Reshaping a nanobody against the toxin HicA

HicA is the toxin of a bacterial toxin-antitoxin pair. The site considered here covers some of its strands, the nearby loops and one face of a helix. The binder is a 124-residue nanobody.

Target sequence: MINPLTPRDIVQKLRALGFSGPYPGGNHQYMVKGSLKVRIPNPHHGQTISVGLVNKIIRQAGLTEEEWEKA

Starting nanobody: QVQLVESGGGLVQAGDSLRVSCAGSGFTSSIDEMGWFRQAPGKEREFVASISRGGITNYADSVRGRFTISRDNAESMMYLQMNSLKPEDTAVYYCAADDEDLYDDYPVVRWPYWGQGTQVTVSS

Predicted starting complex, target first:
Amino acid sequence: MINPLTPRDIVQKLRALGFSGPYPGGNHQYMVKGSLKVRIPNPHHGQTISVGLVNKIIRQAGLTEEEWEKA
Amino acid sequence: QVQLVESGGGLVQAGDSLRVSCAGSGFTSSIDEMGWFRQAPGKEREFVASISRGGITNYADSVRGRFTISRDNAESMMYLQMNSLKPEDTAVYYCAADDEDLYDDYPVVRWPYWGQGTQVTVSS
Repeated sequence: MINPLTPRDIVQKLRALGFSGPYPGGNHQYMVKGSLKVRIPNPHHGQTISVGLVNKIIRQAGLTEEEWEKA
Repeated sequence: QVQLVESGGGLVQAGDSLRVSCAGSGFTSSIDEMGWFRQAPGKEREFVASISRGGITNYADSVRGRFTISRDNAESMMYLQMNSLKPEDTAVYYCAADDEDLYDDYPVVRWPYWGQGTQVTVSS
């Protein structure tokens, strides 16, 4: 089950999955694995990142839901 | 169209310094981040350093303190000064550039623009 997450939670999961970072960028922090770049969303007012956006990250990074949940 | 051309690679000895350059052309105003990656034989391409248009720099832990990235926005040039080189720095070094407009609907992308690479070889 995919839940809303904070930016910090997303960074932790991506590190567990072999990404380096986070790196400060122009508008957003980002993480890198090989040539793949994940822009870390910057939600306002301490909000979590939506399930929809978390699912986009999982799909676009080529990860399975199982890999993501266990990370 | 965006083009990136690296130069300055070569053969050096451990402990030496080398500066590689990246000449950019065709940049639009949405091109913000530029960076250096490297790929050693049999390994994945790995991040080395990046620099934003505003001068924010990032370094992989393996090169922090030894490598310095810099950028000339007016000339669309980027540089990597590599000091205290080690045999494990041997790789093809690639210049890359990112485009902020490409991320509006895609939080995960591959860096869209790459040069052809320049070989850096550090002998022991």

Numbering runs sequentially along each chain, without an antibody scheme. All structures and binding outcomes here come from computation, not measurement.

At the start, the binder's third variable loop, CDR3, pairs its backbone with target S35, K37 and R39 and leans on the helix carrying L53, I57 and Q60. Its other loops and framework meet target Y23, P24, Y30 and V32. Each step makes substitutions in the running best, and these carry forward only if the prediction improves.

What happens with S to A at position 52 and V to I at position 109?

Result: Predicted binding is about the same, so the starting design stays. Binder position 52, in CDR2, makes no lasting contact either way. I109 keeps the backbone hydrogen bond to target K37 and adds packing against K37 and R39, to no evident benefit.

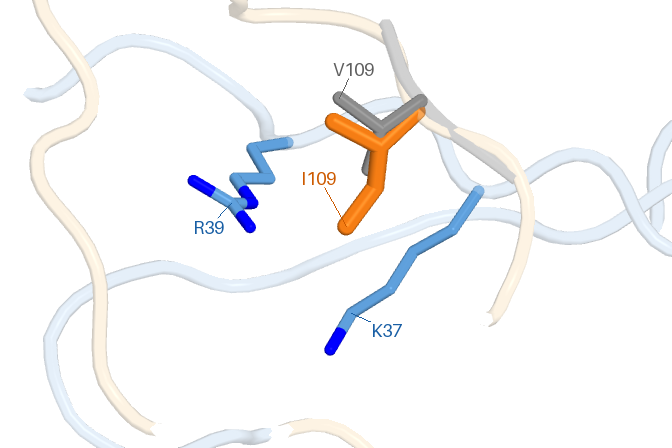
V to I at position 109 beside target K37 and R39, with the old side chain gray, the new one orange and target residues blue. Throughout, dashed lines are the polar contacts of just the one model drawn; the text follows the consensus of the predictions, so the two can differ.

How about V to A at position 108 with V to I at position 109?

Result: This is a far better predicted binder and becomes the running best. A108 still touches target V38, Q60 and A61 but gives up I57, while I109 keeps its backbone bond. Since I109 also appeared in the previous step, alanine is the likelier cause, perhaps fitting more easily between strand and helix.

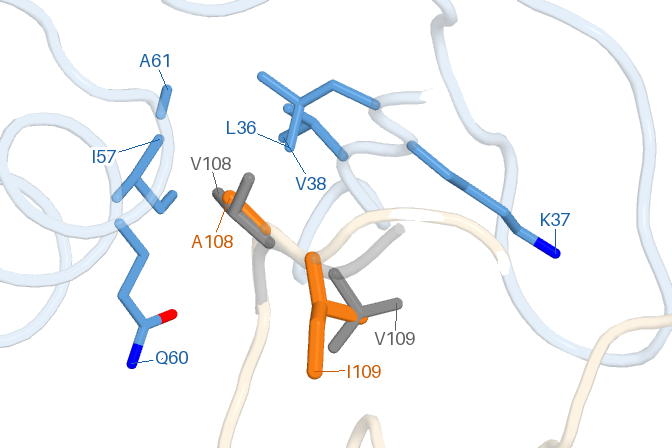
V to A at position 108 and V to I at position 109, near target K37, V38, I57 and Q60.

What follows from A to I at position 108 and I to D at position 109?

Result: The variant is a much poorer predicted binder, with no reliable placement on the target. Isoleucine may crowd the space by target V38 and Q60, or aspartate may unsettle the backbone pairing with K37.

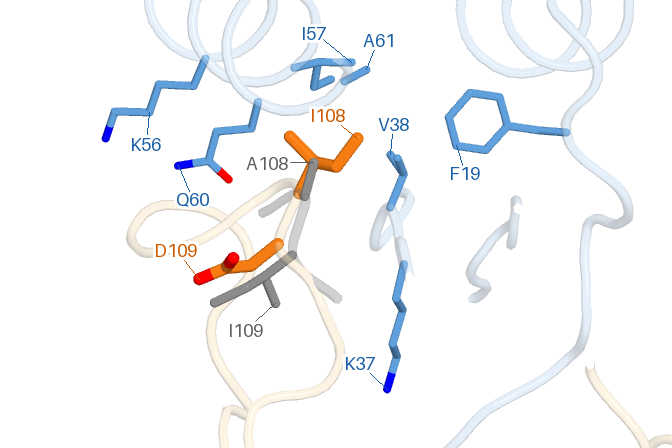
A to I at position 108 and I to D at position 109, near target K37, V38 and Q60.

What about I to E at position 56, D to N at position 104 and Y to M at position 106?

Result: Together they give a far poorer predicted binder whose position is uncertain. Binder I56 had rested on target P24, a nonpolar contact ill suited to glutamate. Binder D104 had only grazed target R39, and Y106 had touched Q60. The blame cannot be divided.

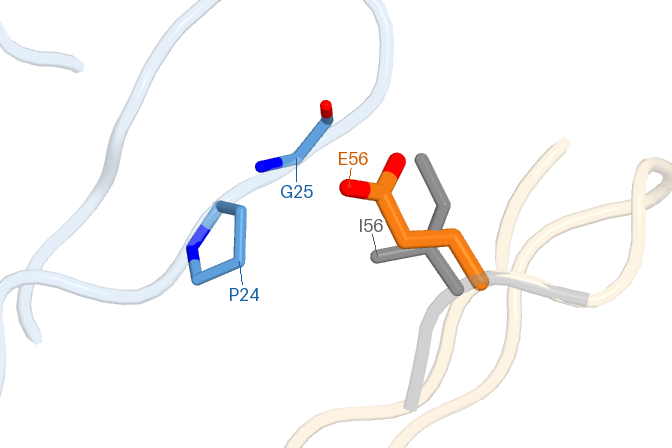
I to E at position 56, near target P24 and G25.

How does the design take N to Y at position 58, Y to L at position 103 and P to G at position 107?

Result: It becomes a much poorer predicted binder, without a dependable complex. Binder N58 had hydrogen-bonded to target Y30 and the P24 backbone, Y103 had covered K37 and R39, and P107 had lain against the helix. Several supports change at once, and glycine may also loosen the loop.

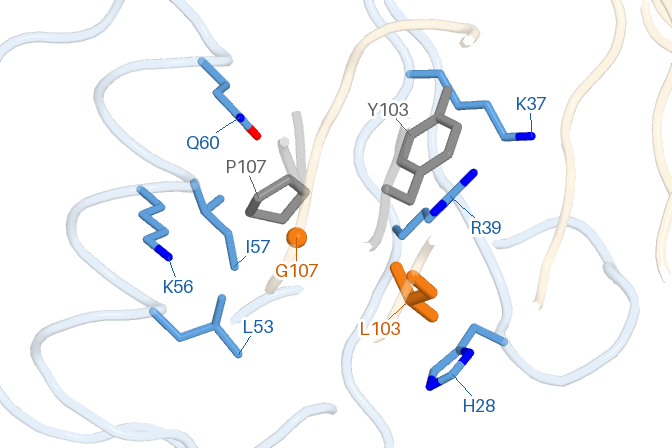
P to G at position 107 and Y to L at position 103, near target K37, R39, L53 and I57.

What comes of Y to W at position 106 and A to P at position 108?

Result: A far poorer predicted binder emerges, with no settled binding mode. Both original residues had touched target Q60. Tryptophan needs more room, and proline restricts the backbone and lacks an amide hydrogen, which could disturb the neighboring strand pairing.

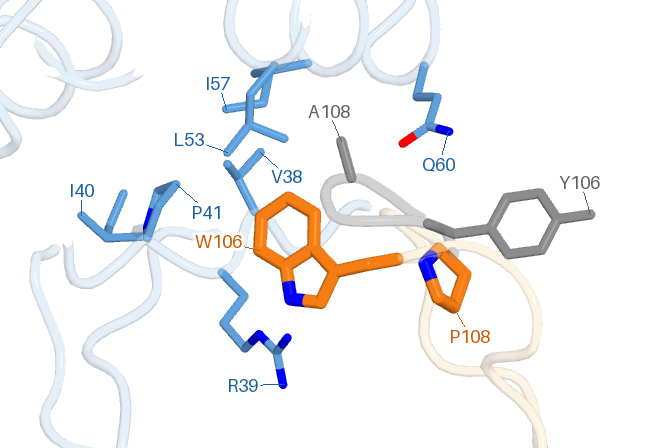
Y to W at position 106 and A to P at position 108, overlaid on the earlier pose near target V38, R39 and Q60.

What do I to V at position 56 and Y to Q at position 103 do?

Result: They make a poorer predicted binder. The shorter V56 no longer holds contact with target P24. Q103 hydrogen-bonds to target R39 but leaves K37, which also loses its salt bridge to binder E100. Any of these losses could contribute.

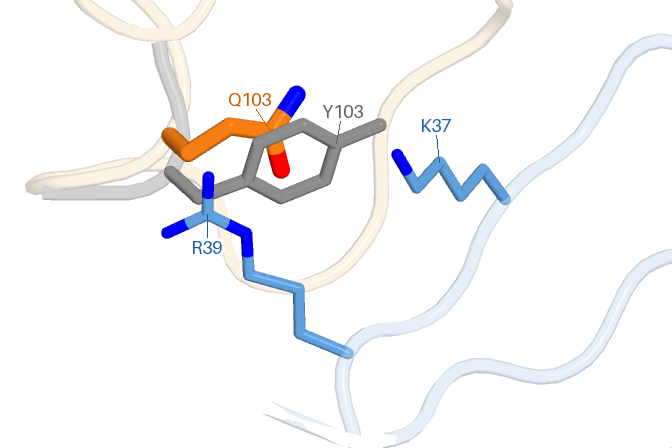
Y to Q at position 103, beside target K37 and R39.

And I to F at position 56 with W to E at position 111?

Result: This pair yields a much poorer predicted binder that cannot be placed with confidence. Binder W111 had bonded to the backbone of target S35 and lain against K37. Glutamate complements lysine's charge but lacks that broad ring, and F56 may fit target P24 less well.

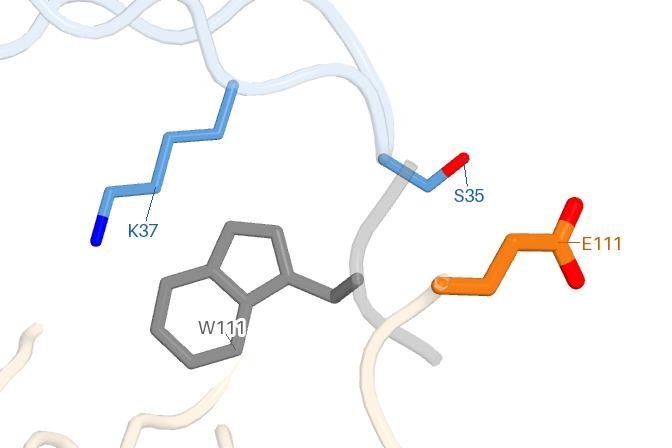
W to E at position 111, overlaid on the earlier pose beside target S35 and K37.

What is the effect of D to Y at position 98 and A to S at position 108?

Result: The design is a far poorer predicted binder, its pose unresolved. Tyrosine cannot form the salt bridge binder D98 made with target K37, and serine brings a hydroxyl to the nonpolar surface of V38 and A61. Either could be costly.

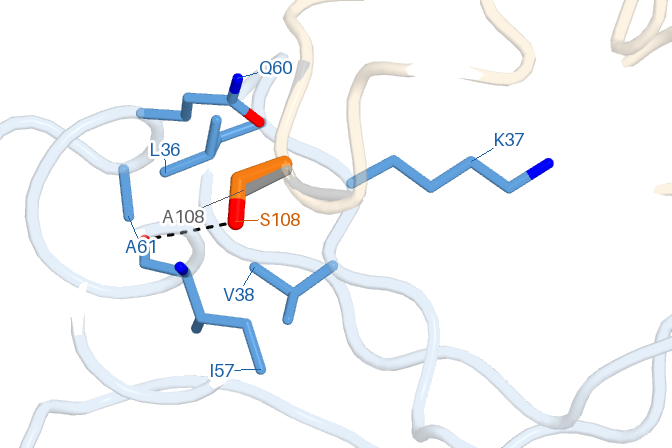
A to S at position 108, near target V38, I57, Q60 and A61.

How do S to L at position 50 and Y to M at position 103 fare?

Result: The outcome is a poorer predicted binder. M103 preserves tyrosine's contacts with target K37 and R39, while L50 trades a hydrogen bond to target Y30 for packing. That trade may hurt, though binder E100 also loses target K37 and binder R110 leaves L36.

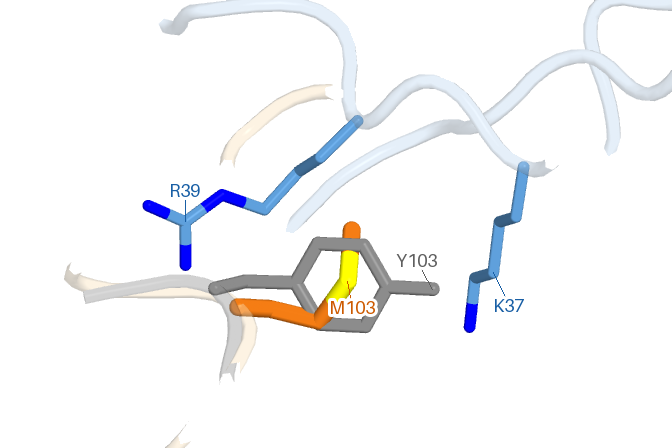
Y to M at position 103, beside target K37 and R39.

What happens after D to E at position 98 and P to I at position 107?

Result: This is a much poorer predicted binder, lacking a trustworthy pose. E98 keeps the charge that paired with target K37 but lengthens its reach. Branched isoleucine may not suit the loop where proline had bonded to the target R39 backbone and touched the helix.

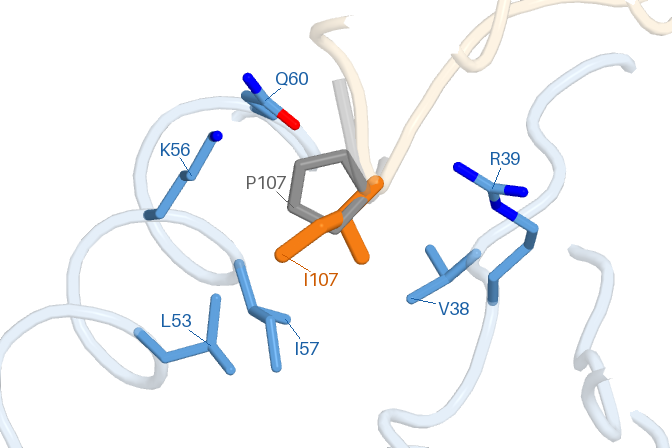
P to I at position 107, near target R39, L53, K56 and I57.

What about T to I at position 57 and D to T at position 99?

Result: They produce a far poorer predicted binder. Neither binder position touches the target consistently, before or after. The salt bridge from binder E100 to target K37 disappears, but the contacts do not explain so large a drop.

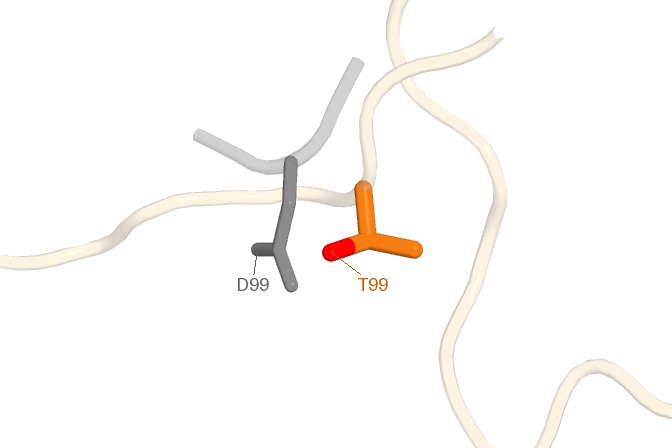
D to T at position 99, with the old binder overlaid on the new pose and no target residue close enough to draw.

Where do L to D at position 102 and I to Y at position 109 lead?

Result: The new design is a far better predicted binder and takes over as the running best. Y109 keeps the backbone bond to target K37 and packs along K37 and R39, whose long side chains plausibly suit an aromatic ring. D102, replacing a leucine with no steady contact, brushes R39. Binder E33 replaces E100 in pairing with target K37, D101 gains a backbone bond to R39, and Y103 shifts from K37 to H28. Both substitutions may contribute.

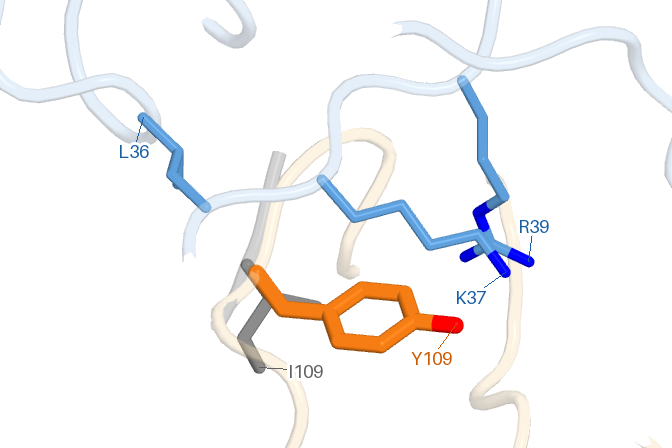
I to Y at position 109, beside target L36, K37 and R39.

What do Y to G at position 103 and Y to I at position 109 bring?

Result: They give a much poorer predicted binder with no convincing placement. Both rings around target R39 are gone, including the one at binder position 103 that also reached H28 and L53.

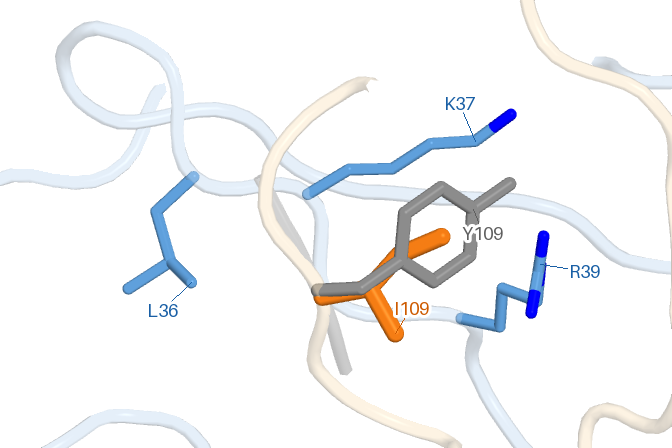
Y to I at position 109, with target L36, K37 and R39.

And D to A at position 101 with Y to I at position 109?

Result: Again the variant is a far poorer predicted binder. I109 retains the backbone bond but loses the packing on target K37 and R39, and A101 lets go of R39. The salt bridges from binder E33 and E100 to those residues vanish too, suggesting that this basic patch wants both cover and opposite charge.

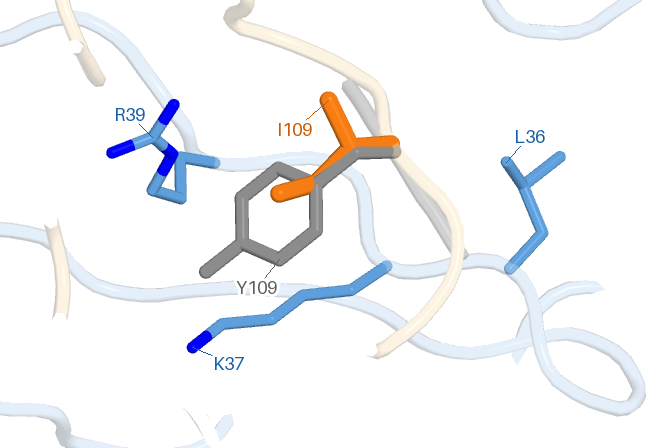
Y to I at position 109, near target K37 and R39.

How about Y to G at position 109 and W to E at position 111?

Result: A much poorer predicted binder results, with its orientation in doubt. Both aromatic side chains on target K37 are removed, and flexible glycine may weaken the strand pairing.

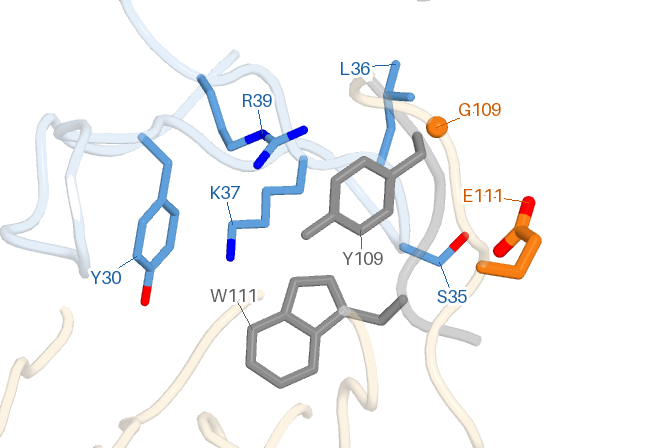
Y to G at position 109 and W to E at position 111, overlaid on the earlier pose near target S35, K37 and R39.

What follows from Y to E at position 103, P to D at position 107 and R to F at position 110?

Result: This is a better predicted binder, and it becomes the running best. E103 trades tyrosine's packing for a backbone hydrogen bond to target H28. D107 leaves the helix and lies against target R39, keeping the backbone bond. F110 gives up a hydrogen bond to target S35 but still covers S35 and L36 and adds Q60.

The loop appears to rearrange: binder D104 now meets target P41 and H45, and Y106 nestles among P7, I10, I40, I49 and L53. Binder D101 forms a salt bridge with target R39, and E100 returns to K37 in place of E33. Extra negative charge may suit this basic surface, but no substitution can be credited alone.

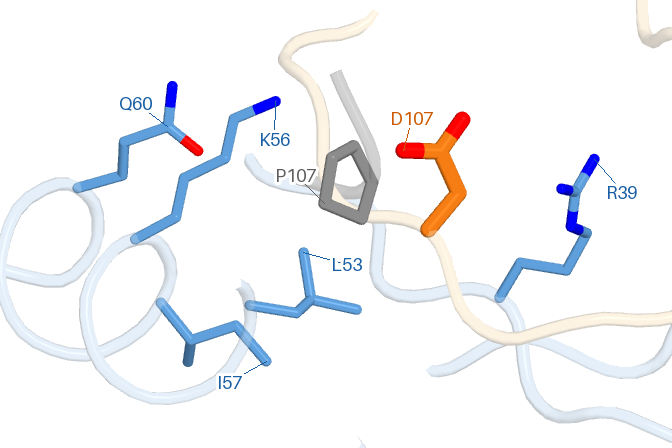
P to D at position 107, near target R39, L53, K56, I57 and Q60.

What comes of E to D at position 103, D to E at position 104 and F to Y at position 110?

Result: These conservative changes make a poorer predicted binder. D103 loses target H28. E104 gains a backbone bond to target R39 but abandons P41, N42, H45 and Q47. Y110 adds a hydrogen bond to the target Q60 backbone, which does not make up the difference. With charge unchanged, side-chain length may matter.

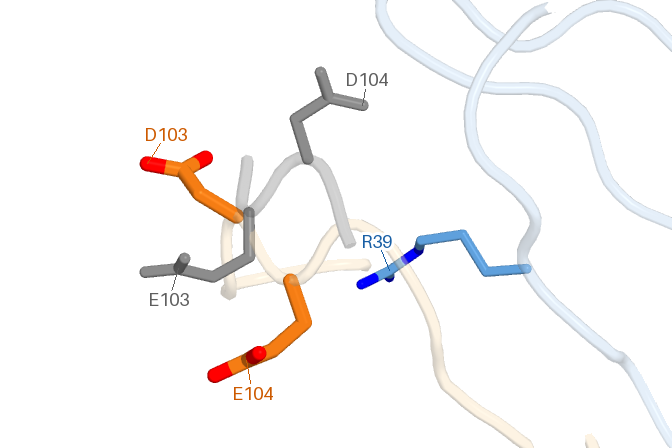
D to E at position 104 and E to D at position 103, with the old binder overlaid on the new pose near target R39.

What happens with D to N at position 104, Y to M at position 106 and Y to I at position 109?

Result: The variant is a far poorer predicted binder, with no credible pose. It removes the charge beside target H45, the ring among I10, I40 and I49, and the ring on K37, so the cause cannot be singled out.

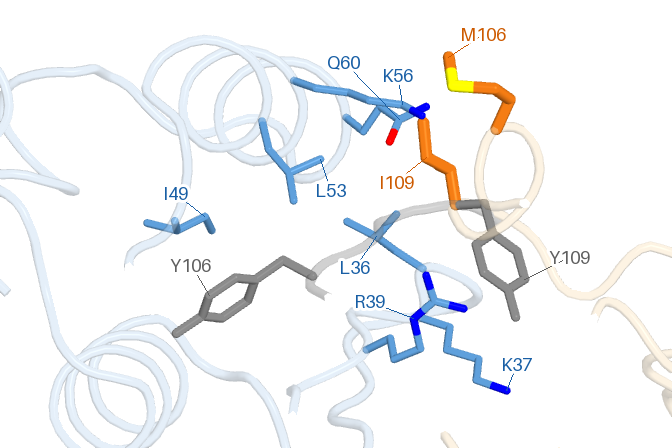
Y to M at position 106 and Y to I at position 109, overlaid on the earlier pose near target K37, R39, I49 and L53.

The best design overall carries D102, E103, D107, A108, Y109 and F110, all in CDR3. It is a far better predicted binder than the start, with a confidently modelled interface.

Final nanobody: QVQLVESGGGLVQAGDSLRVSCAGSGFTSSIDEMGWFRQAPGKEREFVASISRGGITNYADSVRGRFTISRDNAESMMYLQMNSLKPEDTAVYYCAADDEDDEDDYDAYFWPYWGQGTQVTVSS

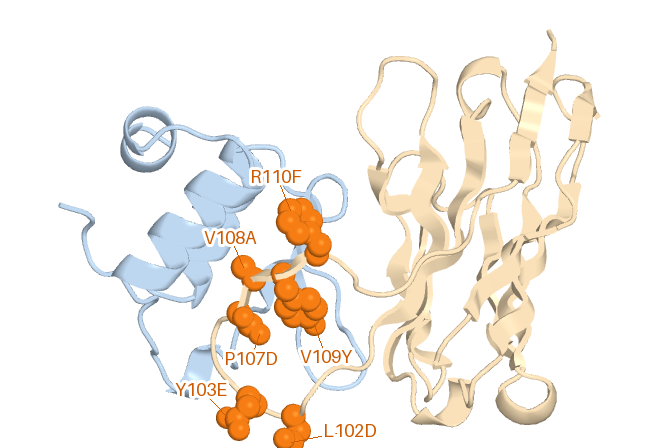
The final complex, with the target pale blue, the binder pale orange and side chains that differ from the start as orange spheres.

For this target, the predictions favor a CDR3 whose positions 107, 109 and 111 pair with the backbone of target R39, K37 and S35. They favor alanine at binder position 108, aromatic side chains at 109 to 111, and tyrosine at 106 for the nonpolar patch around target I10, I40 and I49. Acidic residues suit binder positions 98, 100, 101 and 107, facing target K37 and R39, while E103 and D104 reach target H28 and H45. Outside CDR3, binder E33 and S50 supply hydrogen bonds to target Y30, I56 and N58 meet P24, and F37 and F47 cover V32.

The predictions argue against bulk or proline at binder position 108, glycine within CDR3, loss of the rings at 106, 109 or 111, and treating aspartate and glutamate as interchangeable. Since substitutions always came in groups, these preferences remain inferences.